Mutating a nanobody against zebrafish Wdr83

An aspartate on a loop of our target, zebrafish WD repeat domain-containing protein 83, sits amid hydrogen bonds from the starting nanobody's CDR2. CDR1 lies alongside, while CDR3 meets both hydrophobic and charged residues. All structures and outcomes here are computed predictions, and real binding may differ.

Target: MAFPQPRPQAPQLPQHLWRTVDCQQGAVRAVRFNADGNYLLTCGSDKSLKLWSVSRGTLLKTYSGHGYEVLDADGSYDNSQLCSCSSDKTVILWDVASGQVTRKLRGHAGKVNCVQFNEEATVMLSGSIDGTVRCWDTRSRRMEPIQILDESQDGISSLKVSEHELLTGSVDGRVRRYDLRMGQLQVDYIGSPITCVCFSRDGQCTLSSSLDSTVRLLDKSTGEMLGEYSGHVNKGYKLDCCLTDKDTHVLSCSEDGHVYYWDLVEGSLTLKLPVGKAVVQSLSFHPTEPRLLTSMEGRVQVWGAEPEDAAENES

Starting nanobody: QVQLVETGGGLVQPGGSLRLSCTASGFTFRSYWMSWVRQAPGKGLEWLSGISGGNYFTYYADSVKGRFTISRDNAKNTLYLQMNSLQPDDTAVYFCARLPEDWSLPYGSFDYWGQGTQVTVSS

Structure prediction before any mutation:
């Protein structure tokens, strides 16, 4: 058997603390990189959304308009717009530069747990505890959703969009993948409330975290379970999971104050990153670099693969 | 507006069973996680159990796990607590509560409460 081509197997895992930001937003419910990874968004229990420079750790703008906690947010590919969702049952579309609310969209019957733009930022997708996903046209002044997906039998906890596909996770223990062009739906039964879903970077796998303290990697086309990752604690919080920038490792938040890293292929624990002594609620991985955001209580931390002094000399 | 009304309390002998009900109105019941909480005489509030909007997730405090069962009927806007193997230290006023946050277990902030129903366990 021929030995495989060498991969970039010297993994550059973000384990060196670069920056700590006290956001002054109460609890930070979600932390997100923007599309190019140069900015980050923080979703506050104080009802605010804030935009920060990743490299400098400085506050750039505060967005106020939600009536209750902000639970998730996303930036458009061109950095011109933000969307956010809240316990106030609304989705807000913001103009980045002015800080003004472009639209405040109502219709969900309960708190809105997740929101994302499609790739072109022509649509926002939102998922709610009411069990629906709603699609909103960003270019129209219409206040009604252009589509409502109501297959879930319990709340929506997470959603992700990739090209023409929508991936959702539900408290009903199912991961659903919609082909938005063809109207097709694939359902994968996990059996425990889903807390986070994402696509692999190559688009061939799906990753899910659930309240049985297990992260699972599935083959998208066949539904076959390719990996199962455990040892962390996820029993009662909507914790994030993701894959590294090169799809080499699986990450998960944990209620024990750590971020767990597993080798994607072998499934072995590679790193147990100590973030603090409280629940690590959210994480976000840089789109192209080995850089990680974590949130724990009101604190956001930026992690890099090398000590910061070396990284600063490059950009 | 939002109302939560508990019923089904009463006097029961040790080892007995009781089923509490909570009727909800003024909001979309199935869109909210719900909990039962109790307050014994002279004590603080004790969270007992919670349930997701669609019934797919139930969770319990260690003190009642195995004895109490939470359920809901979304068609009737009603939350239930089945209590078995009751003991004198289960004596309390029992409240149903609406949870604005589904993921901050068990220490989530409750935004609406019922008036409570008295449960007394004695010989």
């Amino acid at each position: 058997m021929a030995f495989p081509q060498p991969r970039p197997q010297a993994p550059q895992l973000p384990q060196h603390l670069w920056r700590t930001v006290d956001c002054q937003q109460g609890a930070v419910r979600a932390v997100r990189f923007n599309a190019d990874g140069n900015y980050l968004l923080t979703c506050g229990s104080d009802k605010s959304l804030k935009l920060w420079s990743v490299s400098r750790g400085t506050l750039l703008k505060t967005y106020s308009g939600h009536g209750y906690e902000v639970l998730d947010a996303d930036g458009s590919y061109d950095n011109s717009q933000l969307c956010s969702c809240s316990s106030d049952k609304t989705v807000i579309l913001w103009d980045v530069a002015s800080g003004q609310v472009t639209r405040k969209l109502r219709g969900h019957a309960g708190k809105v747990n997740c929101v994302q733009f499609n790739e072109e930022a022509t649509v926002m997708l939102s998922g709610s505890i009411d069990g629906t996903v709603r699609c909103w046209d960003t270019r129209s002044r219409r206040m009604e959703p252009i589509q409502i997906l109501d297959e879930s039998q319990d709340g929506i906890s997470s959603l992700k969009v990739s090209e023409h596909e929508l991936l959702t996770g539900s408290v009903d223990g199912r991961v659903r993948r919609y082909d938005l062009r063809m109207g097709q739906l694939q359902v994968d039964y996990i059996g425990s409330p889903i807390t986070c879903v994402c696509f692999s970077r190559d688009g061939q796998c799906t990753l899910s975290s659930s309240l049985d303290s297990t992260v699972r990697l599935l083959d998208k086309s066949t539904g076959e379970m390719l990996g199962e990752y455990s040892g962390h604690v996820n029993k009662g919080y909507k914790l994030d999971c993701c894959l590294t920038d090169k799809d080499t490792h699986v990450l998960s938040c944990s209620e024990d104050g750590h971020v767990y890293y597993w080798d994607l292929v072998e499934g072995s624990l590679t790193l147990k990153l100590p973030v603090g002594k409280a629940v690590v609620q959210s994480l976000s991985f840089h789109p192209t670099e080995p850089r990680l955001l974590t949130s724990m209580e009101g604190r956001v931390q930026v992690w890099g693969a090398e000590p910061e002094d070396a990284a600063e000399n490059e950009s | 507006q939002v109302q939560l009304v508990e019923t089904g309390g009463g006097l029961v002998q040790p080892g007995g069973s009781l089923r509490l009900s909570c009727t909800a109105s003024g909001f979309t019941f199935r869109s909210y996680w719900m909990s039962w909480v109790r307050q014994a005489p002279g004590k603080g509030l004790e969270w007992l159990s919670g349930i997701s909007g669609g019934n797919y997730f139930t969770y319990y405090a260690d003190s009642v796990k195995g004895r109490f069962t939470i359920s809901r009927d979304n068609a009737k806007n009603t939350l239930y607590l089945q209590m078995n193997s009751l003991q004198p230290d289960d004596t309390a006023v029992y409240f149903c509560a609406r949870l604005p946050e589904d993921w901050s277990l068990p220490y989530g902030s409750f935004d609406y409460w019922g008036q409570g129903t008295q449960v007394t366990v004695s010989s």

That aspartate is Asp154, numbering each chain sequentially rather than by an antibody scheme. We compare each variant with the template, the best design so far.

1. What verdict describes the predicted binding consequence of N55R in CDR2? Result: Decline. Asn55 only grazes target Asp154, whereas Arg55 makes a backbone hydrogen bond to it. However, binder Tyr56 loses its hydrogen bond to target Gln153, and binder Glu101 its salt bridge to target Arg29. These losses may outweigh the gains.

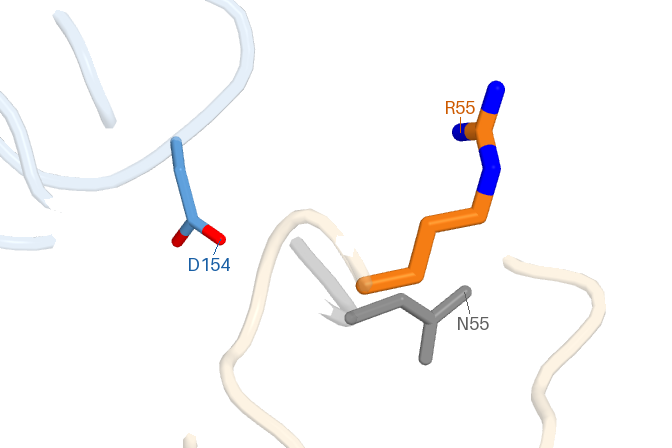
N55R beside target Asp154, with the old side chain gray, the new one orange and the target blue. Here and below, any dashes link polar atoms that lie close in one sampled model; the text goes by what most predictions agree on, which may be fewer bonds.

2. Will S31T in CDR1 and N55G in CDR2 let the binder engage more strongly? Result: Yes, more strongly in the prediction, and this becomes the template. Thr31 keeps serine's contacts with target Ala109 and Asp130 and adds Gly110. Gly55 gains a backbone hydrogen bond to target Asp154. Arginine does too, so any benefit here may lie in glycine's flexibility, though neither mutation is tested alone.

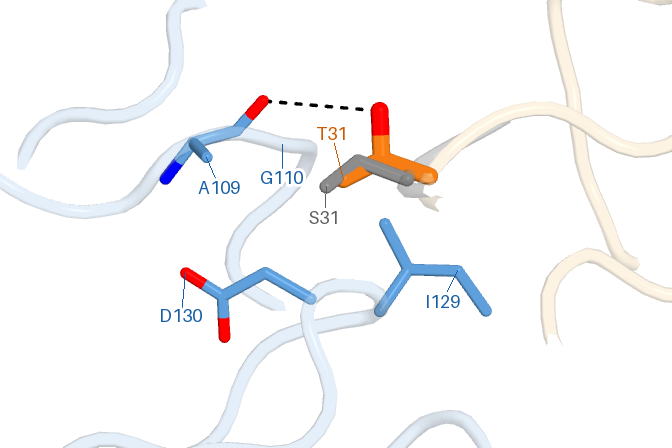
S31T with target Ala109, Gly110, Ile129 and Asp130.

3. Is F57T in CDR2 with D102W in CDR3 an improvement over the template? Result: No, it is a large predicted step backward. In the template, Phe57 rests on target Pro193 and Leu211, and Asp102 on target Ile129. The variant cannot be placed reliably, so blaming the lost ring or the added bulk is guesswork.

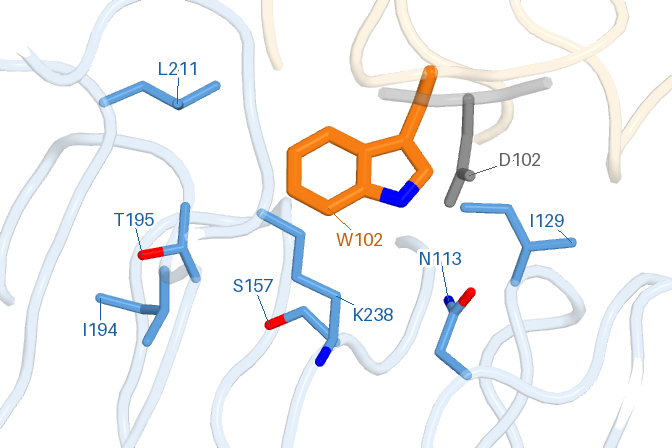
D102W amid target residues including Asn113, Ile129 and Leu211.

4. Is it true that T31M with F57M would leave binding unaffected? Result: No, predicted binding drops sharply. Met31 trades target Gly110 for Ile129, Met57 keeps phenylalanine's partners, and binder Trp33 loses target Val171. Flexible methionines may fit less snugly than a compact threonine and a flat ring, but we cannot apportion the blame.

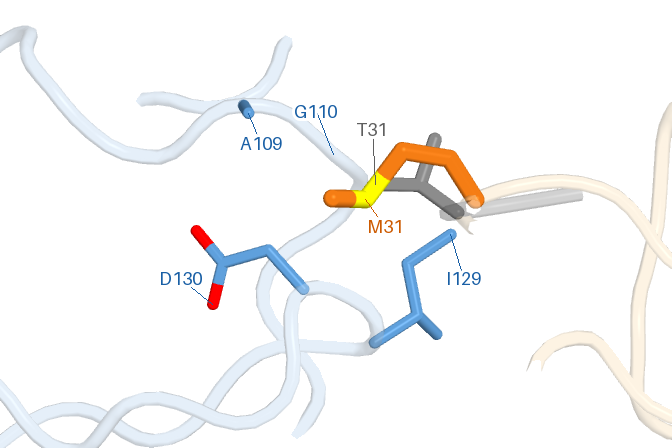
T31M with target Ala109, Gly110, Ile129 and Asp130.

5. How does W33Y in CDR1 change binding? Result: It severely erodes predicted binding. Trp33 lies against target Val171, and with tyrosine no dependable arrangement emerges. Perhaps the smaller, more polar side chain covers this hydrophobic spot poorly.

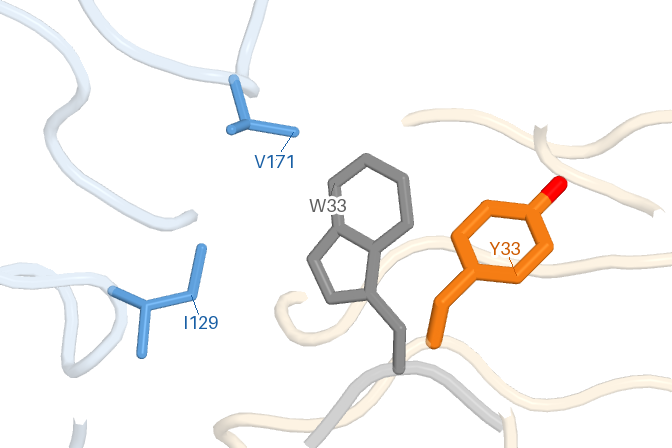
W33Y near target Ile129 and Val171.

6. Which word sums up the expected effect of W33M with G55N? Result: Decline, and a large one. The template's Trp33 contacts target Val171 and its Gly55 bonds to target Asp154, but the variant's position is uncertain. The outcome fits a need for tryptophan, although restoring Asn55 may also contribute.

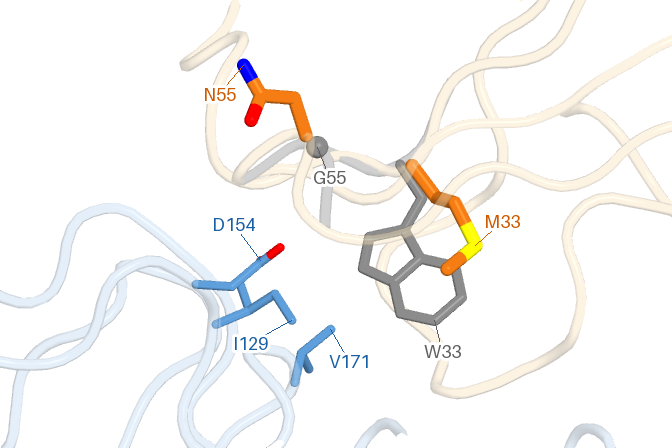
W33M and G55N with target Ile129, Asp154 and Val171.

7. Will F57Y in CDR2 and S104Y in CDR3 give a stronger hold on the target? Result: Yes, a stronger hold is predicted, and both enter the template. Tyr57 preserves the aromatic contact with target Pro193 and Leu211. Ser104 merely brushes target Gly236, while Tyr104 reaches target Arg29 and Gln281. That added packing is a plausible cause, but the mutations are not separated.

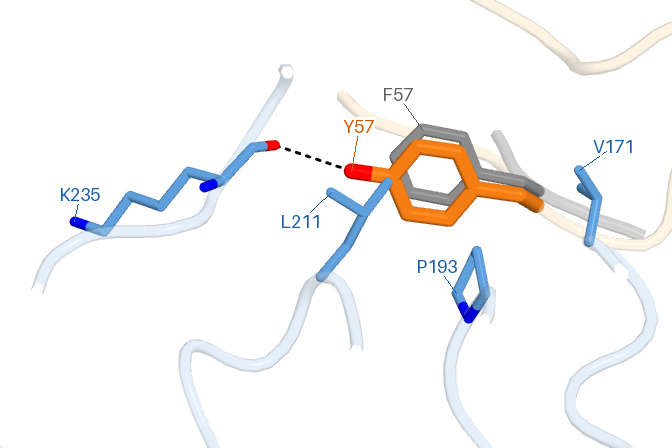
F57Y with target Val171, Pro193, Leu211 and Lys235.

8. Does T31F in CDR1 with G53N in CDR2 improve on the template? Result: No, modelled binding is far worse. Phe31 adds target Ile129 to threonine's contacts. Asn53 also meets Ile129 and hydrogen bonds to target Asp154, which glycine scarcely reaches. Yet binder Tyr56 loses its packing and backbone bond with that aspartate, suggesting that the extra bulk disturbs CDR2.

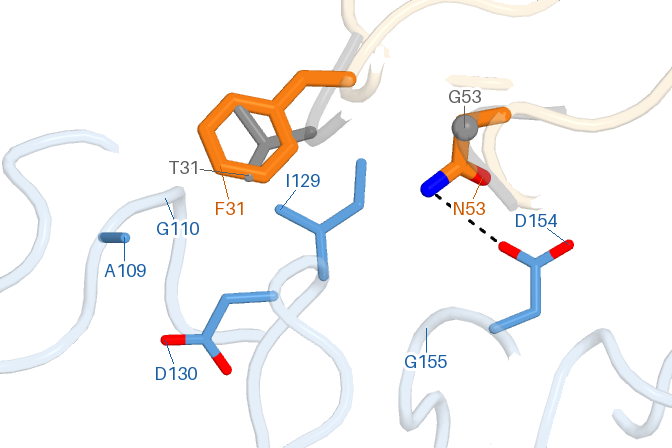
T31F and G53N with target residues including Ala109, Ile129 and Asp154.

9. Would G53S in CDR2 with E101D in CDR3 leave binding unchanged? Result: No, computed binding rises, and both are carried forward. Ser53 gains the same contacts as asparagine, but binder Tyr56 now keeps its hold and adds a hydrogen bond to target Gln153. Serine may simply fit better, though its share is unknown. Asp101, like the glutamate it replaces, sits near the negative charge of target Glu69.

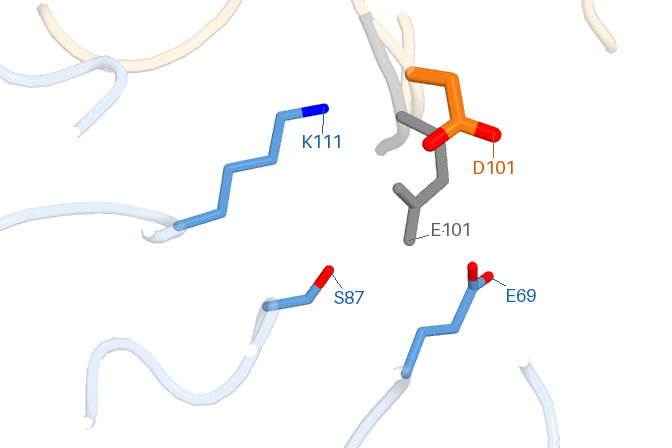
E101D with target Glu69, Ser87 and Lys111.

10. Briefly, what does G54N in CDR2 do to binding? Result: It is predicted to weaken it greatly. Gly54 bonds through its backbone to target Asp154, and the asparagine variant has no trustworthy placement. The loop may prefer glycine's conformational freedom, but we have no new contacts to check this against.

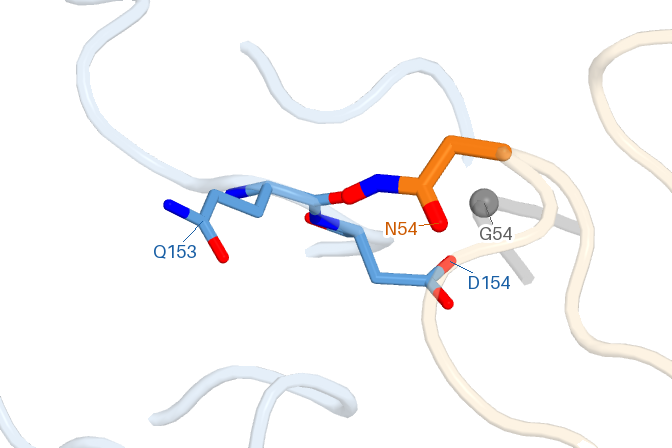
G54N beside target Gln153 and Asp154.

11. What is the predicted binding consequence of D102Y in CDR3? Result: None, essentially, so the template stays. Asp102's salt bridge to target Lys111 gives way to a hydrogen bond from Tyr102 to target Asn113, while packing on target Ile129 persists. Gains and losses, here and elsewhere, seem to cancel.

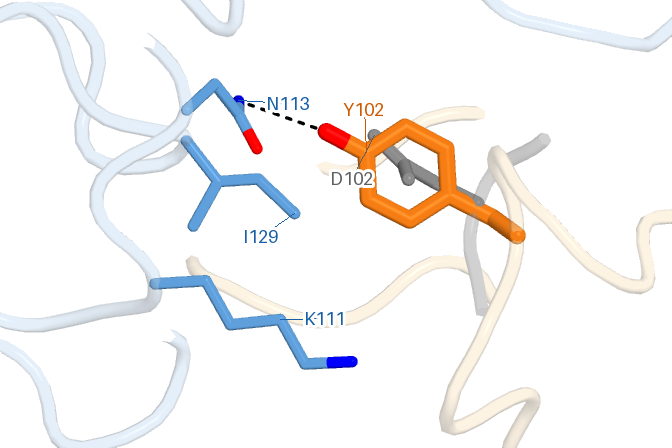
D102Y with target Lys111, Asn113 and Ile129.

12. Will D102E let the binder engage more strongly? Result: Yes, stronger binding is expected, and this becomes the template. Glu102 keeps the salt bridge to target Lys111 but leaves Ile129. Binder Trp103 gains a backbone-to-backbone hydrogen bond with target Lys238, and binder Tyr104 exchanges target Tyr237 for Leu71 and Gln281. The extra methylene may let CDR3 settle while the charges stay paired.

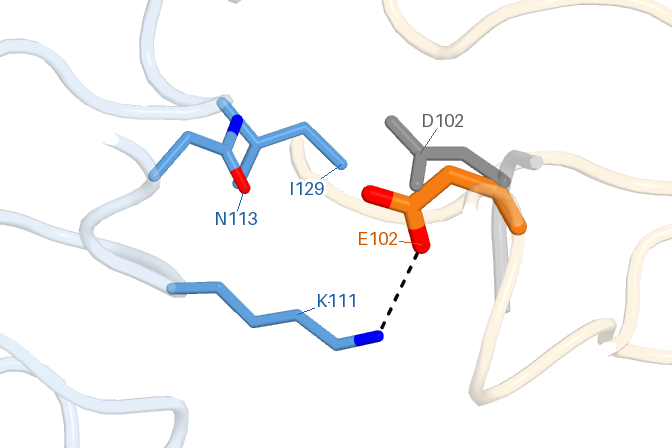
D102E with target Lys111, Asn113 and Ile129.

13. Is G54H in CDR2 with Y107S in CDR3 an improvement? Result: No, it is a slight step backward in predicted binding. His54 retains glycine's backbone bond and adds contacts with target Asp130, Gln153 and Asp154. Ser107 gives up tyrosine's packing on target Tyr237, and binder Pro106 loses target Gly236 and Tyr237. The CDR3 losses may matter, but histidine's extra contacts need not be helping.

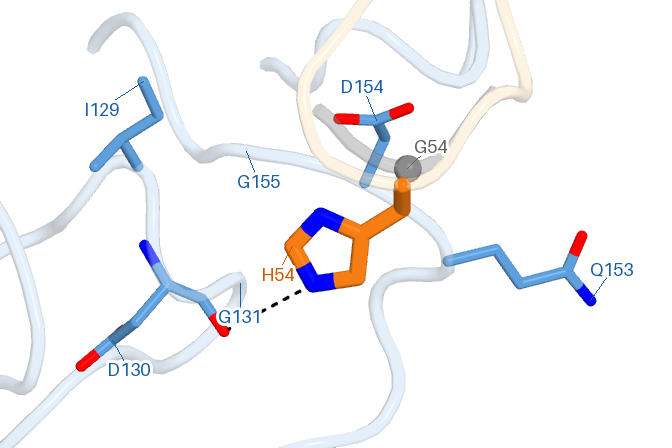
G54H with target residues including Asp130, Gln153 and Asp154.

14. Is it true that G54H with E102D would leave binding unaffected? Result: No, modelled binding falls steeply. His54 makes the contacts we just saw. Unlike Glu102, Asp102 pairs with target Arg29 instead of Lys111 and approaches the like-charged target Glu69. Binder Asp101 loses its own bridge to Arg29, and binder Trp103 its backbone bond to target Lys238. This reshuffling may be the cost, though histidine could share the blame.

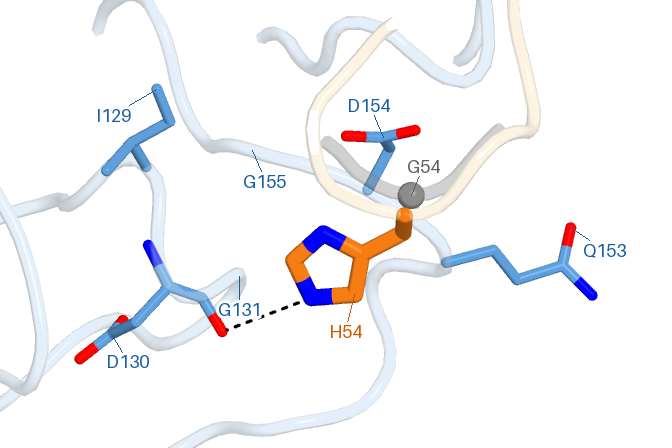
G54H near target Ile129, Asp130, Gln153 and Asp154.

15. In short, how does R30M in CDR1 change binding? Result: It leaves predicted binding about as is, and the template stays. Arg30 only skims target Ala109 and Asp130, while Met30 rests against Asp130. Binder Thr31 gains target Ile129 as binder Tyr107 loses target Tyr237, apparently an even trade.

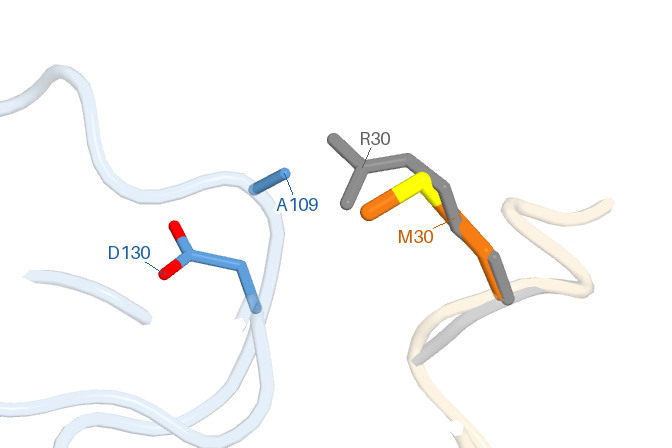
R30M beside target Ala109 and Asp130.

The best design overall is variant 12, carrying S31T, G53S, N55G, F57Y, E101D, D102E and S104Y. Its predicted binding is far better than the start's, and its interface is modelled with confidence.

Final nanobody: QVQLVETGGGLVQPGGSLRLSCTASGFTFRTYWMSWVRQAPGKGLEWLSGISSGGYYTYYADSVKGRFTISRDNAKNTLYLQMNSLQPDDTAVYFCARLPDEWYLPYGSFDYWGQGTQVTVSS

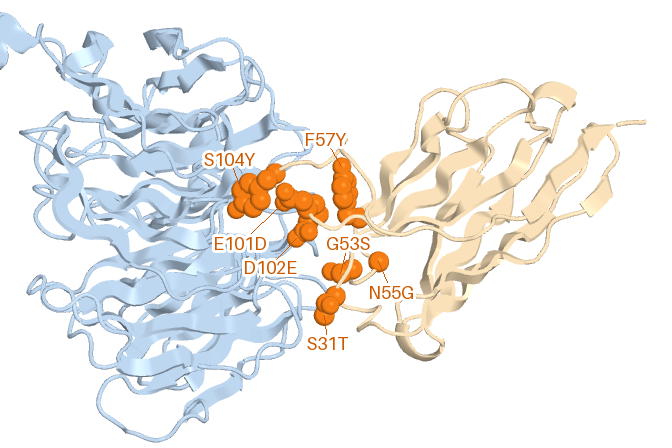
The final complex, with the target pale blue, the binder pale orange and side chains that differ from the start as orange spheres.

So what does this target want? Around its Asp154, the predictions favor small CDR2 residues: Ser52, Ser53, Gly54 and Gly55 supply hydrogen bonds, with Tyr56 packed alongside. In CDR1 they favor a compact Thr31, and Trp33 against target Val171.

They also favor aromatic rings at binder position 57, over target Pro193 and Leu211, and at 104, against target Arg29, Leu71 and Gln281. Binder Trp103, never varied, packs broadly across target residues including Val171, Leu211 and Tyr237. The preferred charge pairs join binder Glu102 to target Lys111 and binder Asp101 to target Arg29, while binder position 30 accepts either arginine or methionine.

The predictions argue against replacing binder Trp33 or Gly54, and against arginine at 55. With less certainty, because those mutations come in pairs, they disfavor bulk at 31 and 53, tryptophan at 102, and removing the ring at 57 or 107.